# Side-chain mutations in a nanobody designed against a YolD-like protein

The target is a YolD-like family protein from Bacillales, or possibly one domain of it: MGIGTSYAGRQASRQRTTPPGVTKQERESFLYLLRDSGMEDYAVTVSWWVSLDGECGNTQSMWGVVKWVDPKARKVQLVNETRSEWIELEQIVNVRG

The starting binder is a 117-residue nanobody: EVQLVESGGGLVQPGRSLTLSCAASGFTFGPSNMGWYRQAPGKQRELVAAIYPDSTFYADSVKGRFTISRDNAKNSIYLQMNSLRPEDTALYYCAARPRRDLWNSYWGQGTQVTVSS

Predicted starting complex, target first:
């Protein structure tokens, strides 16, 4: 049961979504899958946390291929036929093939 | 070493055309992802068009007006920009991601395109 500012501005039921925990081992596994996607040109599904207002946010998912990387900003760009998204590596919560 | 050299930018009136060129060296060209990004003042860099080994990509804002092409003999890509609009004004960067270099993408210095009435 949450107390505090409502994300949607409502007082009734309040739901806080926080990012899932990611172990160091899981993070390394995700990085290998992202590398594999970019090297072998196959699609993966990436889920990542998007912070909204205050402490709340949600997880977004996208199916696509890693086409571009930015190591200084620690981002990868996932691309499919209709969409491209730069995703911060630190915000990734899951990668699956 | 990877080198990307853009050319072809300039000042043009709305409705006119430009062709951007990018000469690439220092990596195996054919299997690489190549493309054009642009960045306008105060905005984030965006992917405009890309050519992959088996496909192409165009941002919705340029689809039908811009065409990317590749010449493997010259290790070059081109961006034909037709029906230019003031909102196409930006610094245009050639970009490459060599197939076997997951953690490195490369950008050139950029060529300025200014569309002014």
């Amino acid at each position: 049961m949450g107390i505090g500012t409502s994300y949607a501005g409502r007082q009734a039921s309040r739901q806080r979504t926080t990012p899932p925990g990611v172990t160091k081992q899981e993070r390394e596994s995700f990085l290998y899958l992202l590398r594999d996607s970019g090297m072998e040109d196959y699609a993966v599904t990436v889920s990542w946390w998007v912070s909204l207002d205050g402490e709340c946010g949600n997880t977004q998912s996208m199916w696509g291929v890693v086409k571009w990387v930015d190591p200084k900003a620690r981002k990868v760009q996932l691309v499919n036929e209709t969409r491209s998204e730069w995703i911060e590596l630190e915000q990734i919560v899951n990668v699956r093939g | 070493e990877v080198q990307l050299v853009e050319s072809g930018g300039g000042l043009v009136q709305p409705g006119r055309s430009l062709t951007l060129s990018c000469a690439a060296s220092g990596f195996t060209f054919g299997p690489s992802n190549m493309g054009w990004y642009r960045q306008a003042p105060g905005k984030q860099r965006e992917l405009v068009a890309a050519i992959y080994p088996d496909s192409t990509f165009y941002a919705d804002s340029v689809k039908g007006r811009f065409t990317i092409s590749r010449d493997n003999a010259k290790n070059s890509i081109y961006l034909q920009m037709n029906s230019l609009r003031p909102e196409d004004t930006a610094l245009y960067y050639c970009a490459a991601r060599p197939r076997r270099d997951l953690w490195n993408s490369y950008w050139g210095q950029g060529t300025q395109v200014t569309v002014s009435s």

The site on the target comprises helical residues L31, L34, R35, G38, M39 and L89, strand residues V66 to D70, Q77, S84 and W86, and loop residues P71 and K72. Numbering is sequential along each chain and follows no antibody scheme.

All structures and changes in binding are computed, not measured. Each round mutates the best design so far, called the reference, and is judged against it.

## 1. N33->F and S105->I

With N33->F in CDR1 and S105->I in CDR3, the binder is predicted to bind worse. Both mutations replace small polar side chains with larger hydrophobic ones. Neither the starting design nor the variant can be placed reliably on the target, so contacts offer no explanation.

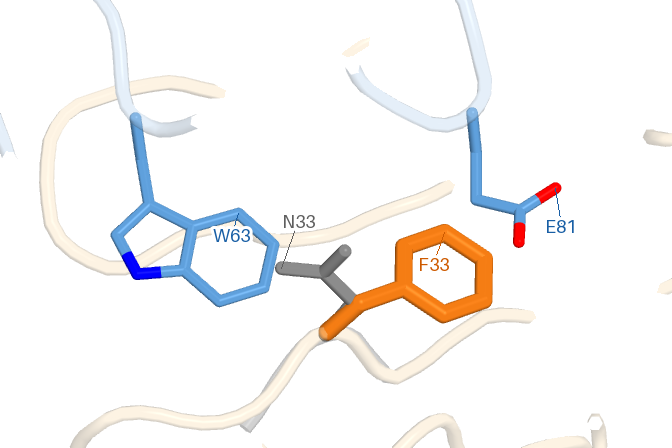
N33->F near target W63 and E81, with the old binder laid onto the new pose, the old side chain gray, the new one orange and target residues blue. Dashes in these pictures mark polar contacts in a single prediction; the text counts only contacts that most of the models share.

## 2. L102->P and W103->Y

The variant carrying L102->P and W103->Y is expected to bind less strongly. Proline restricts the CDR3 backbone and tyrosine shrinks the neighbouring aromatic surface, but the two effects cannot be separated, and the binding geometry is uncertain.

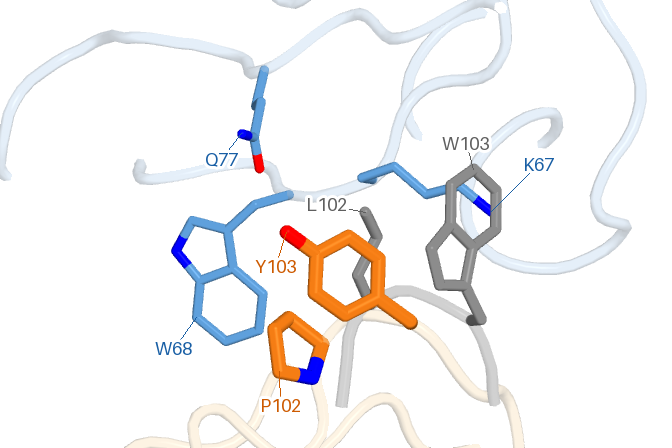
L102->P and W103->Y near target K67, W68 and Q77, with the old binder laid onto the new pose.

## 3. W103->F and S105->I

It would seem that W103->F with S105->I leaves predicted affinity lower. CDR3 loses the hydrogen-bonding indole and hydroxyl groups, whose partners, if any, are unknown. S105->I also appears in round 1, which makes it a suspect without isolating it.

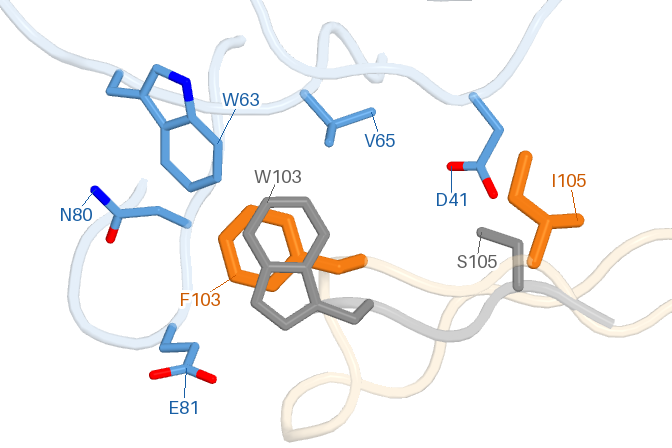
W103->F and S105->I near target D41, W63, V65, N80 and E81, overlaid in the new pose.

## 4. S32->K

When S32->K enters the binder, predicted affinity probably falls, although this result is uncertain. A long, positively charged side chain replaces a small neutral one in CDR1, and no dependable model shows what it meets.

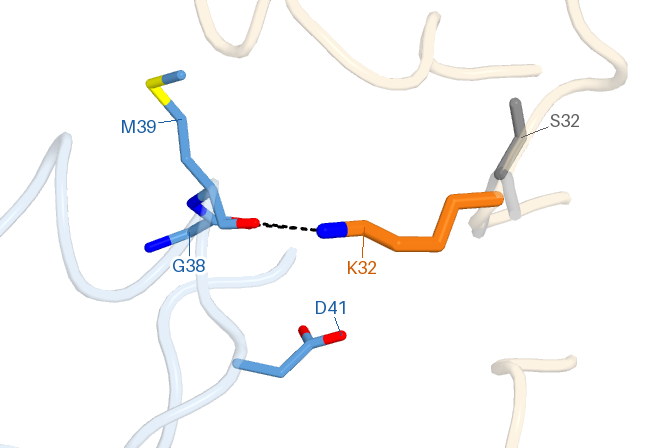
S32->K with target G38, M39 and D41.

## 5. G35->S

Consider G35->S, which is predicted to hurt binding. Serine adds a side chain at the end of CDR1 where there was none. Crowding is conceivable, but the complex is too poorly defined to confirm it.

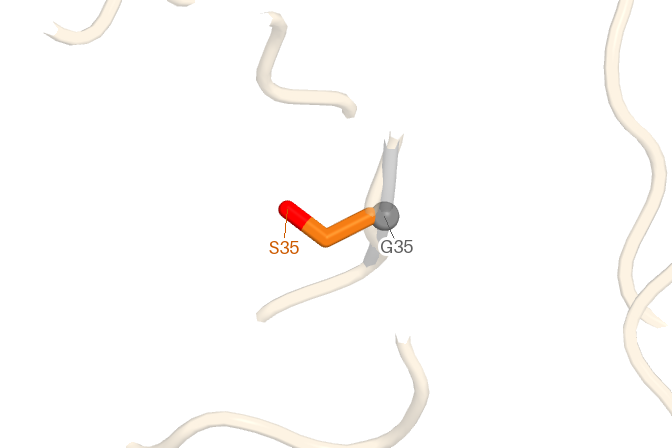
G35->S, overlaid in the new pose, with no target residue close enough to draw.

## 6. M34->F and W103->F

With M34->F and W103->F in place, modelled binding is worse. A rigid ring replaces flexible methionine in CDR1, while the CDR3 aromatic becomes smaller. Without a settled orientation or separate variants, neither can be blamed.

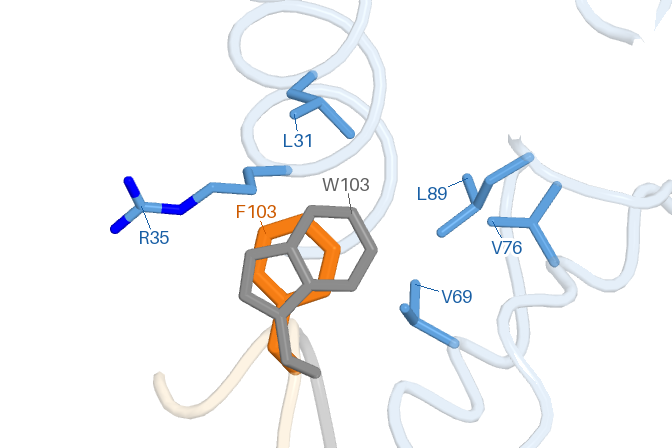
W103->F with target L31, R35, V69, V76 and L89.

## 7. L102->M

The L102->M variant is predicted to bind about as strongly as the reference. Methionine roughly preserves leucine's volume and hydrophobicity in CDR3, which may explain the indifference. Placement on the target stays uncertain, and the mutation is not kept.

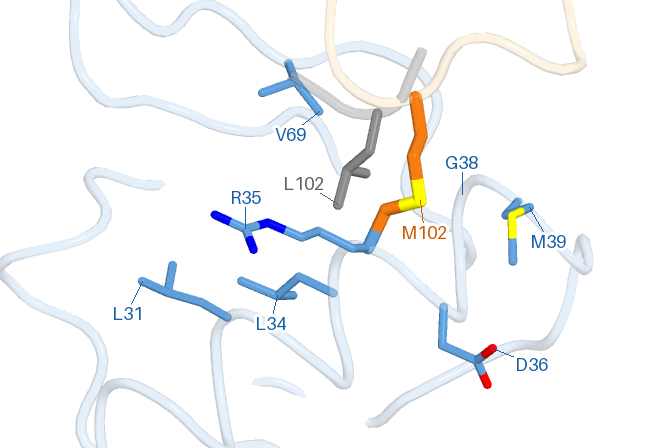
L102->M with target L31, L34, R35, G38, M39 and V69.

## 8. L102->N and S105->W

Together, L102->N and S105->W leave computed affinity lower. One CDR3 position turns polar while the other gains a bulky ring. There are no trustworthy contacts to say which matters.

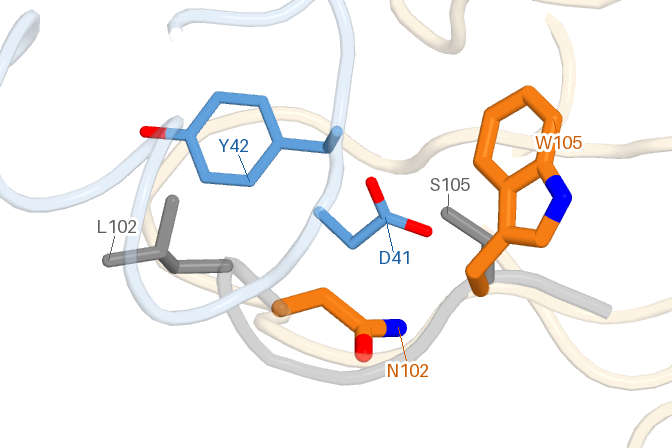
L102->N and S105->W near target D41 and Y42, overlaid in the new pose.

## 9. Y52->Q

When Y52->Q is introduced, expected affinity falls. Glutamine can still form hydrogen bonds but lacks tyrosine's flat ring. This CDR2 position may therefore benefit from aromatic surface, an inference from chemistry alone, since neither complex is well defined.

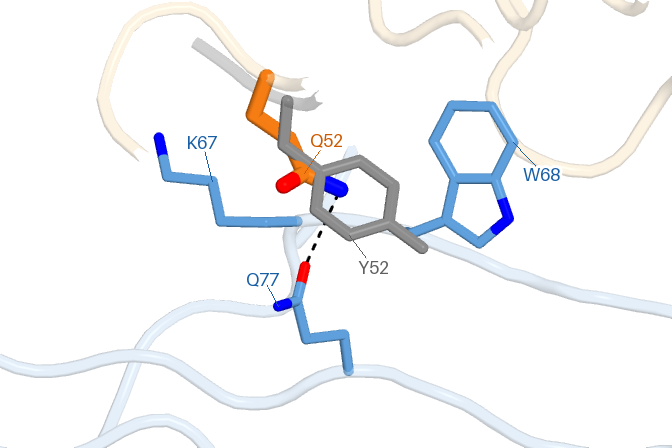
Y52->Q near target K67, W68 and Q77, overlaid in the new pose.

## 10. F57->L

Consider F57->L, also in CDR2, which weakens predicted binding. Leucine is hydrophobic too, so the loss may reflect ring shape or size, though no reliable contacts support this. The starting design is still the reference.

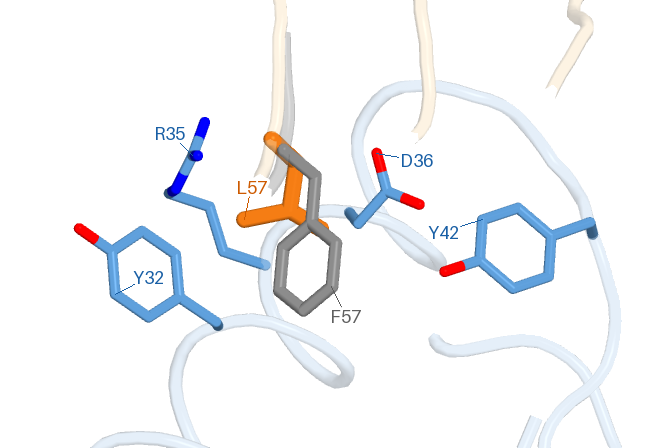
F57->L near target Y32, R35, D36 and Y42, overlaid in the new pose.

## 11. F57->W and R97->Q

With F57->W and R97->Q in place, the binder is predicted to bind better, and this variant becomes the reference. For the first time, it adopts a credible position on the target. In CDR2, W57 rests against target Q77 and W86. In CDR3, Q97 lies against target W68 and V69 and hydrogen-bonds to the V69 backbone.

The larger indole plausibly offers more packing surface, while glutamine supplies a neutral partner for the strand backbone. Because the mutations arrive together, neither can take sole credit.

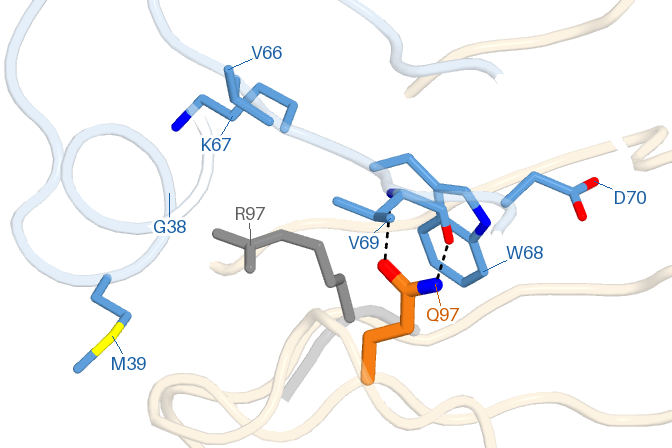
R97->Q with target G38, M39 and V66 to D70.

## 12. W57->I

The W57->I variant is expected to bind far less strongly and is discarded. Tryptophan covers target Q77 and W86, whereas with isoleucine the binder no longer has a well-defined placement. Together with round 10, this suggests that a branched aliphatic side chain cannot replace a broad aromatic face at binder position 57.

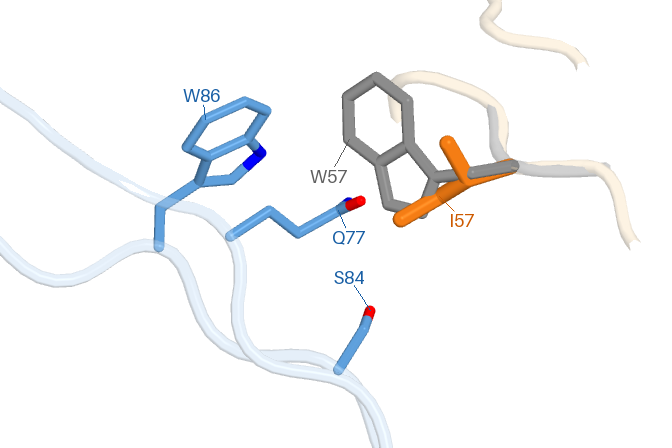
W57->I near target Q77, S84 and W86, with the variant laid onto the reference pose.

## 13. S105->Q

It would seem that S105->Q leaves predicted affinity about where it was. Serine only grazes target V69 and P71, while the longer glutamine hydrogen-bonds to the V69 backbone and leans on P71. The cost of ordering and desolvating a flexible polar side chain may offset these contacts. The reference keeps serine.

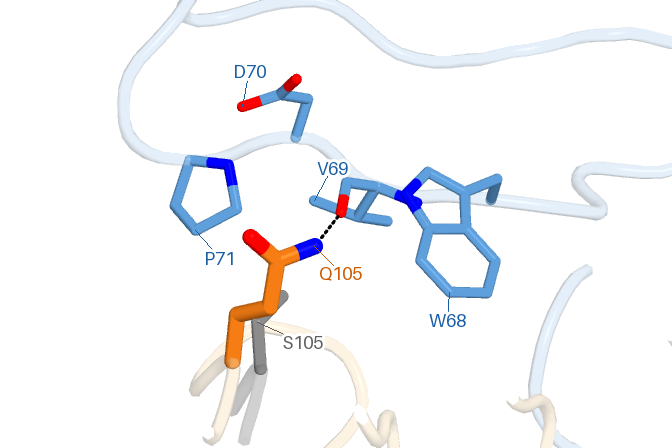
S105->Q with target W68, V69, D70 and P71.

## 14. N33->K and A50->V

When N33->K and A50->V enter the binder, predicted affinity falls sharply, and neither is kept. In the reference, N33 hydrogen-bonds to the backbone of target K67, and both N33 and CDR2 residue A50 touch target W68. The variant cannot be positioned with confidence. Enlarging side chains beside the same indole may crowd it, though either mutation could be responsible.

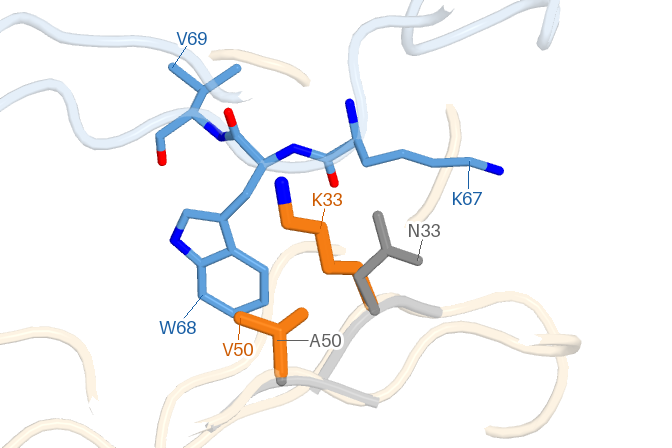
N33->K and A50->V near target K67, W68 and V69, with the variant laid onto the reference pose.

## 15. N33->R

Consider N33->R, which leaves modelled binding essentially unchanged. Arginine preserves asparagine's contacts with target W68 and the K67 backbone. It adds hydrogen bonds to the backbones of target G38 and V66, packing against G38 and K67, and a salt bridge to D41.

However, its charge sits near the positive target K67, and binder W103 loses contact with target L34, so gains and costs may cancel. The tolerance of a long cation here hints that A50->V contributes to the loss in round 14, although lysine need not behave like arginine. The reference retains N33.

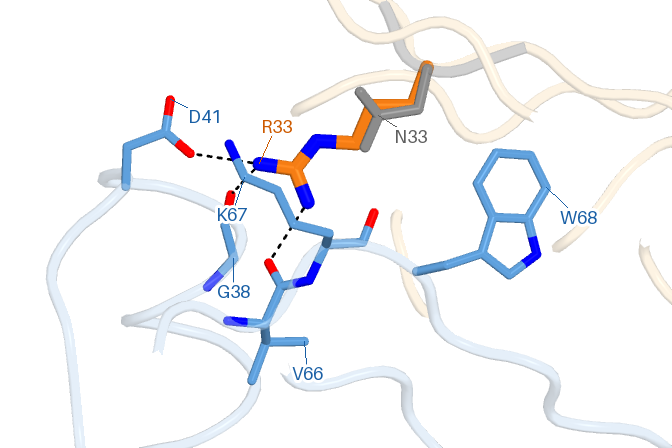
N33->R with target G38, D41, V66, K67 and W68.

## 16. L102->V

With L102->V in place, the binder is predicted to bind far better, and the mutation is carried forward. Leucine lies against G38 in the target helix, whereas valine meets strand residues V66, W68 and V69. Nearby, binder R100 gains hydrogen bonds to the backbones of target G38 and M39, and binder D101 settles against target R35. Binder Q97 gives up its packing against target V69.

The shorter side chain appears to fit the hydrophobic strand surface and let CDR3 sit closer to the helix. Part of the benefit may thus come through its neighbours.

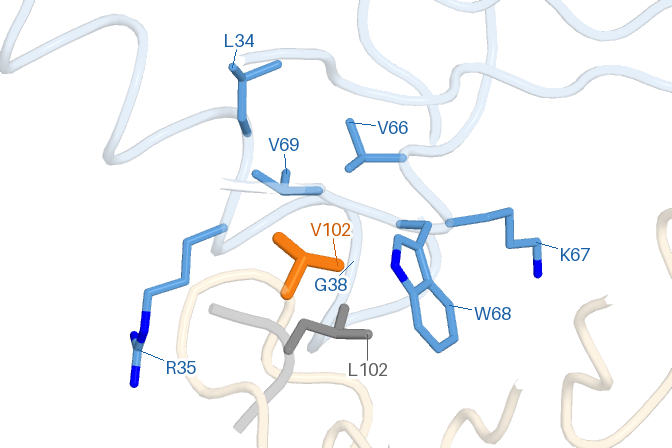
L102->V with target L34, R35, G38 and V66 to V69.

## 17. W103->F

The W103->F variant is predicted to bind more strongly and becomes the reference. Tryptophan contacts target L31, R35, V69 and L89 and hydrogen-bonds to the L31 backbone. Phenylalanine keeps the packing against L31, R35 and V69, exchanges L89 for L34, and forfeits that bond. Binder W57 also loses a hydrogen bond to target S84.

A better fit of the smaller ring between helix and strand may outweigh these losses. The same mutation accompanies predicted declines in rounds 3 and 6, but there it has partner mutations and a different CDR3 around it, so its value may depend on context.

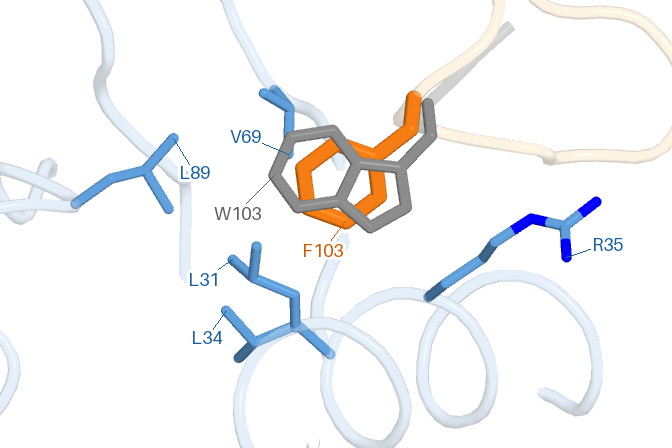
W103->F with target L31, L34, R35, V69 and L89.

## 18. M34->V

It would seem that M34->V leaves computed affinity lower, so methionine stays. Both residues merely brush target W68. Elsewhere, binder D54 gains a salt bridge to target K67, binder W57 regains its bond to target S84, and binder S105 meets target P71. These additions do not explain the decline. Position 34 usually points into a nanobody's core, so valine may support CDR1 less well.

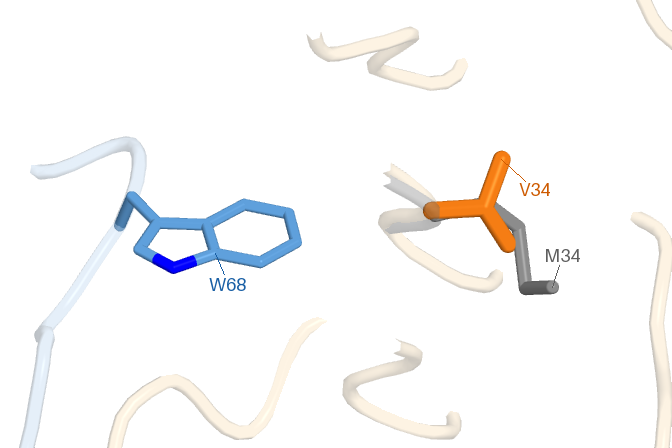
M34->V with target W68.

## 19. V102->I

When V102->I is introduced, predicted affinity falls steeply, and valine is retained. Valine contacts target V66, W68 and V69, but isoleucine keeps only V69 and touches R35 instead. Binder F103 also loses target L34. The extra methylene group seems enough to displace the side chain from the strand and disturb its neighbour, consistent with the advantage of valine over leucine.

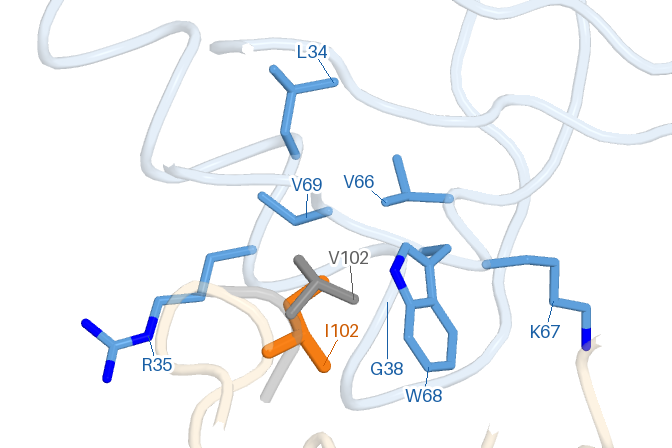
V102->I with target L34, R35, G38 and V66 to V69.

## The resulting design and the target's preferences

The best design carries F57->W, R97->Q, L102->V and W103->F. It has a confidently modelled interface and is predicted to bind far better than the start.

Its sequence is: EVQLVESGGGLVQPGRSLTLSCAASGFTFGPSNMGWYRQAPGKQRELVAAIYPDSTWYADSVKGRFTISRDNAKNSIYLQMNSLRPEDTALYYCAAQPRRDVFNSYWGQGTQVTVSS

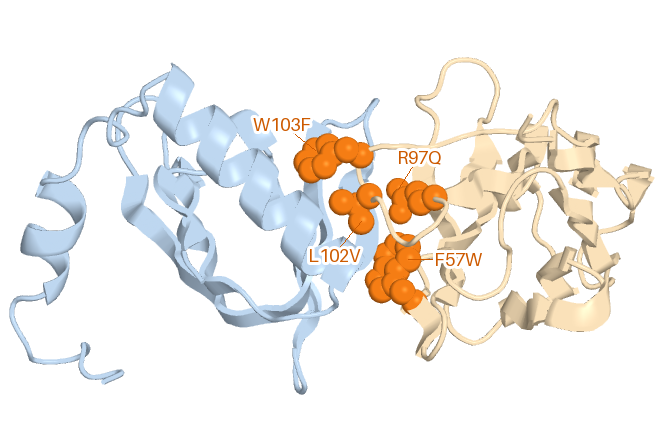
The whole final complex, with the target pale blue, the binder pale orange and side chains that differ from the start as orange spheres.

Target W68 is the centre of the modelled interface, surrounded by binder N33, A50, A95, Q97 and V102 and framework residues Y37 and L47. Binder N33 and Q97 hydrogen-bond to the strand backbone on either side of it, and Y37 to W68 itself. At the helix, binder R100 bonds to the backbones of target G38 and M39, and binder D101 forms a salt bridge with target R35. Binder Y52 lies against target K67 and bonds to Q77, while binder W107 covers target P71.

The predictions favor a binder with compact valine at 102 against the strand and, beside it, phenylalanine at 103 against target L31, L34, R35 and V69. They also favor tyrosine at 52 and a broad aromatic at 57 over target Q77 and W86, with glutamine at 97 supported only in combination with W57.

They disfavor aliphatic residues at binder position 57, leucine or isoleucine at 102, and the tested replacements of M34 and G35. Added bulk at 50 and large hydrophobic residues at 105 are suspect, though tested only in pairs. Extra polar contacts from R33 or Q105 bring no predicted gain, which suggests that this site rewards closely fitting side chains more than additional hydrogen bonds alone.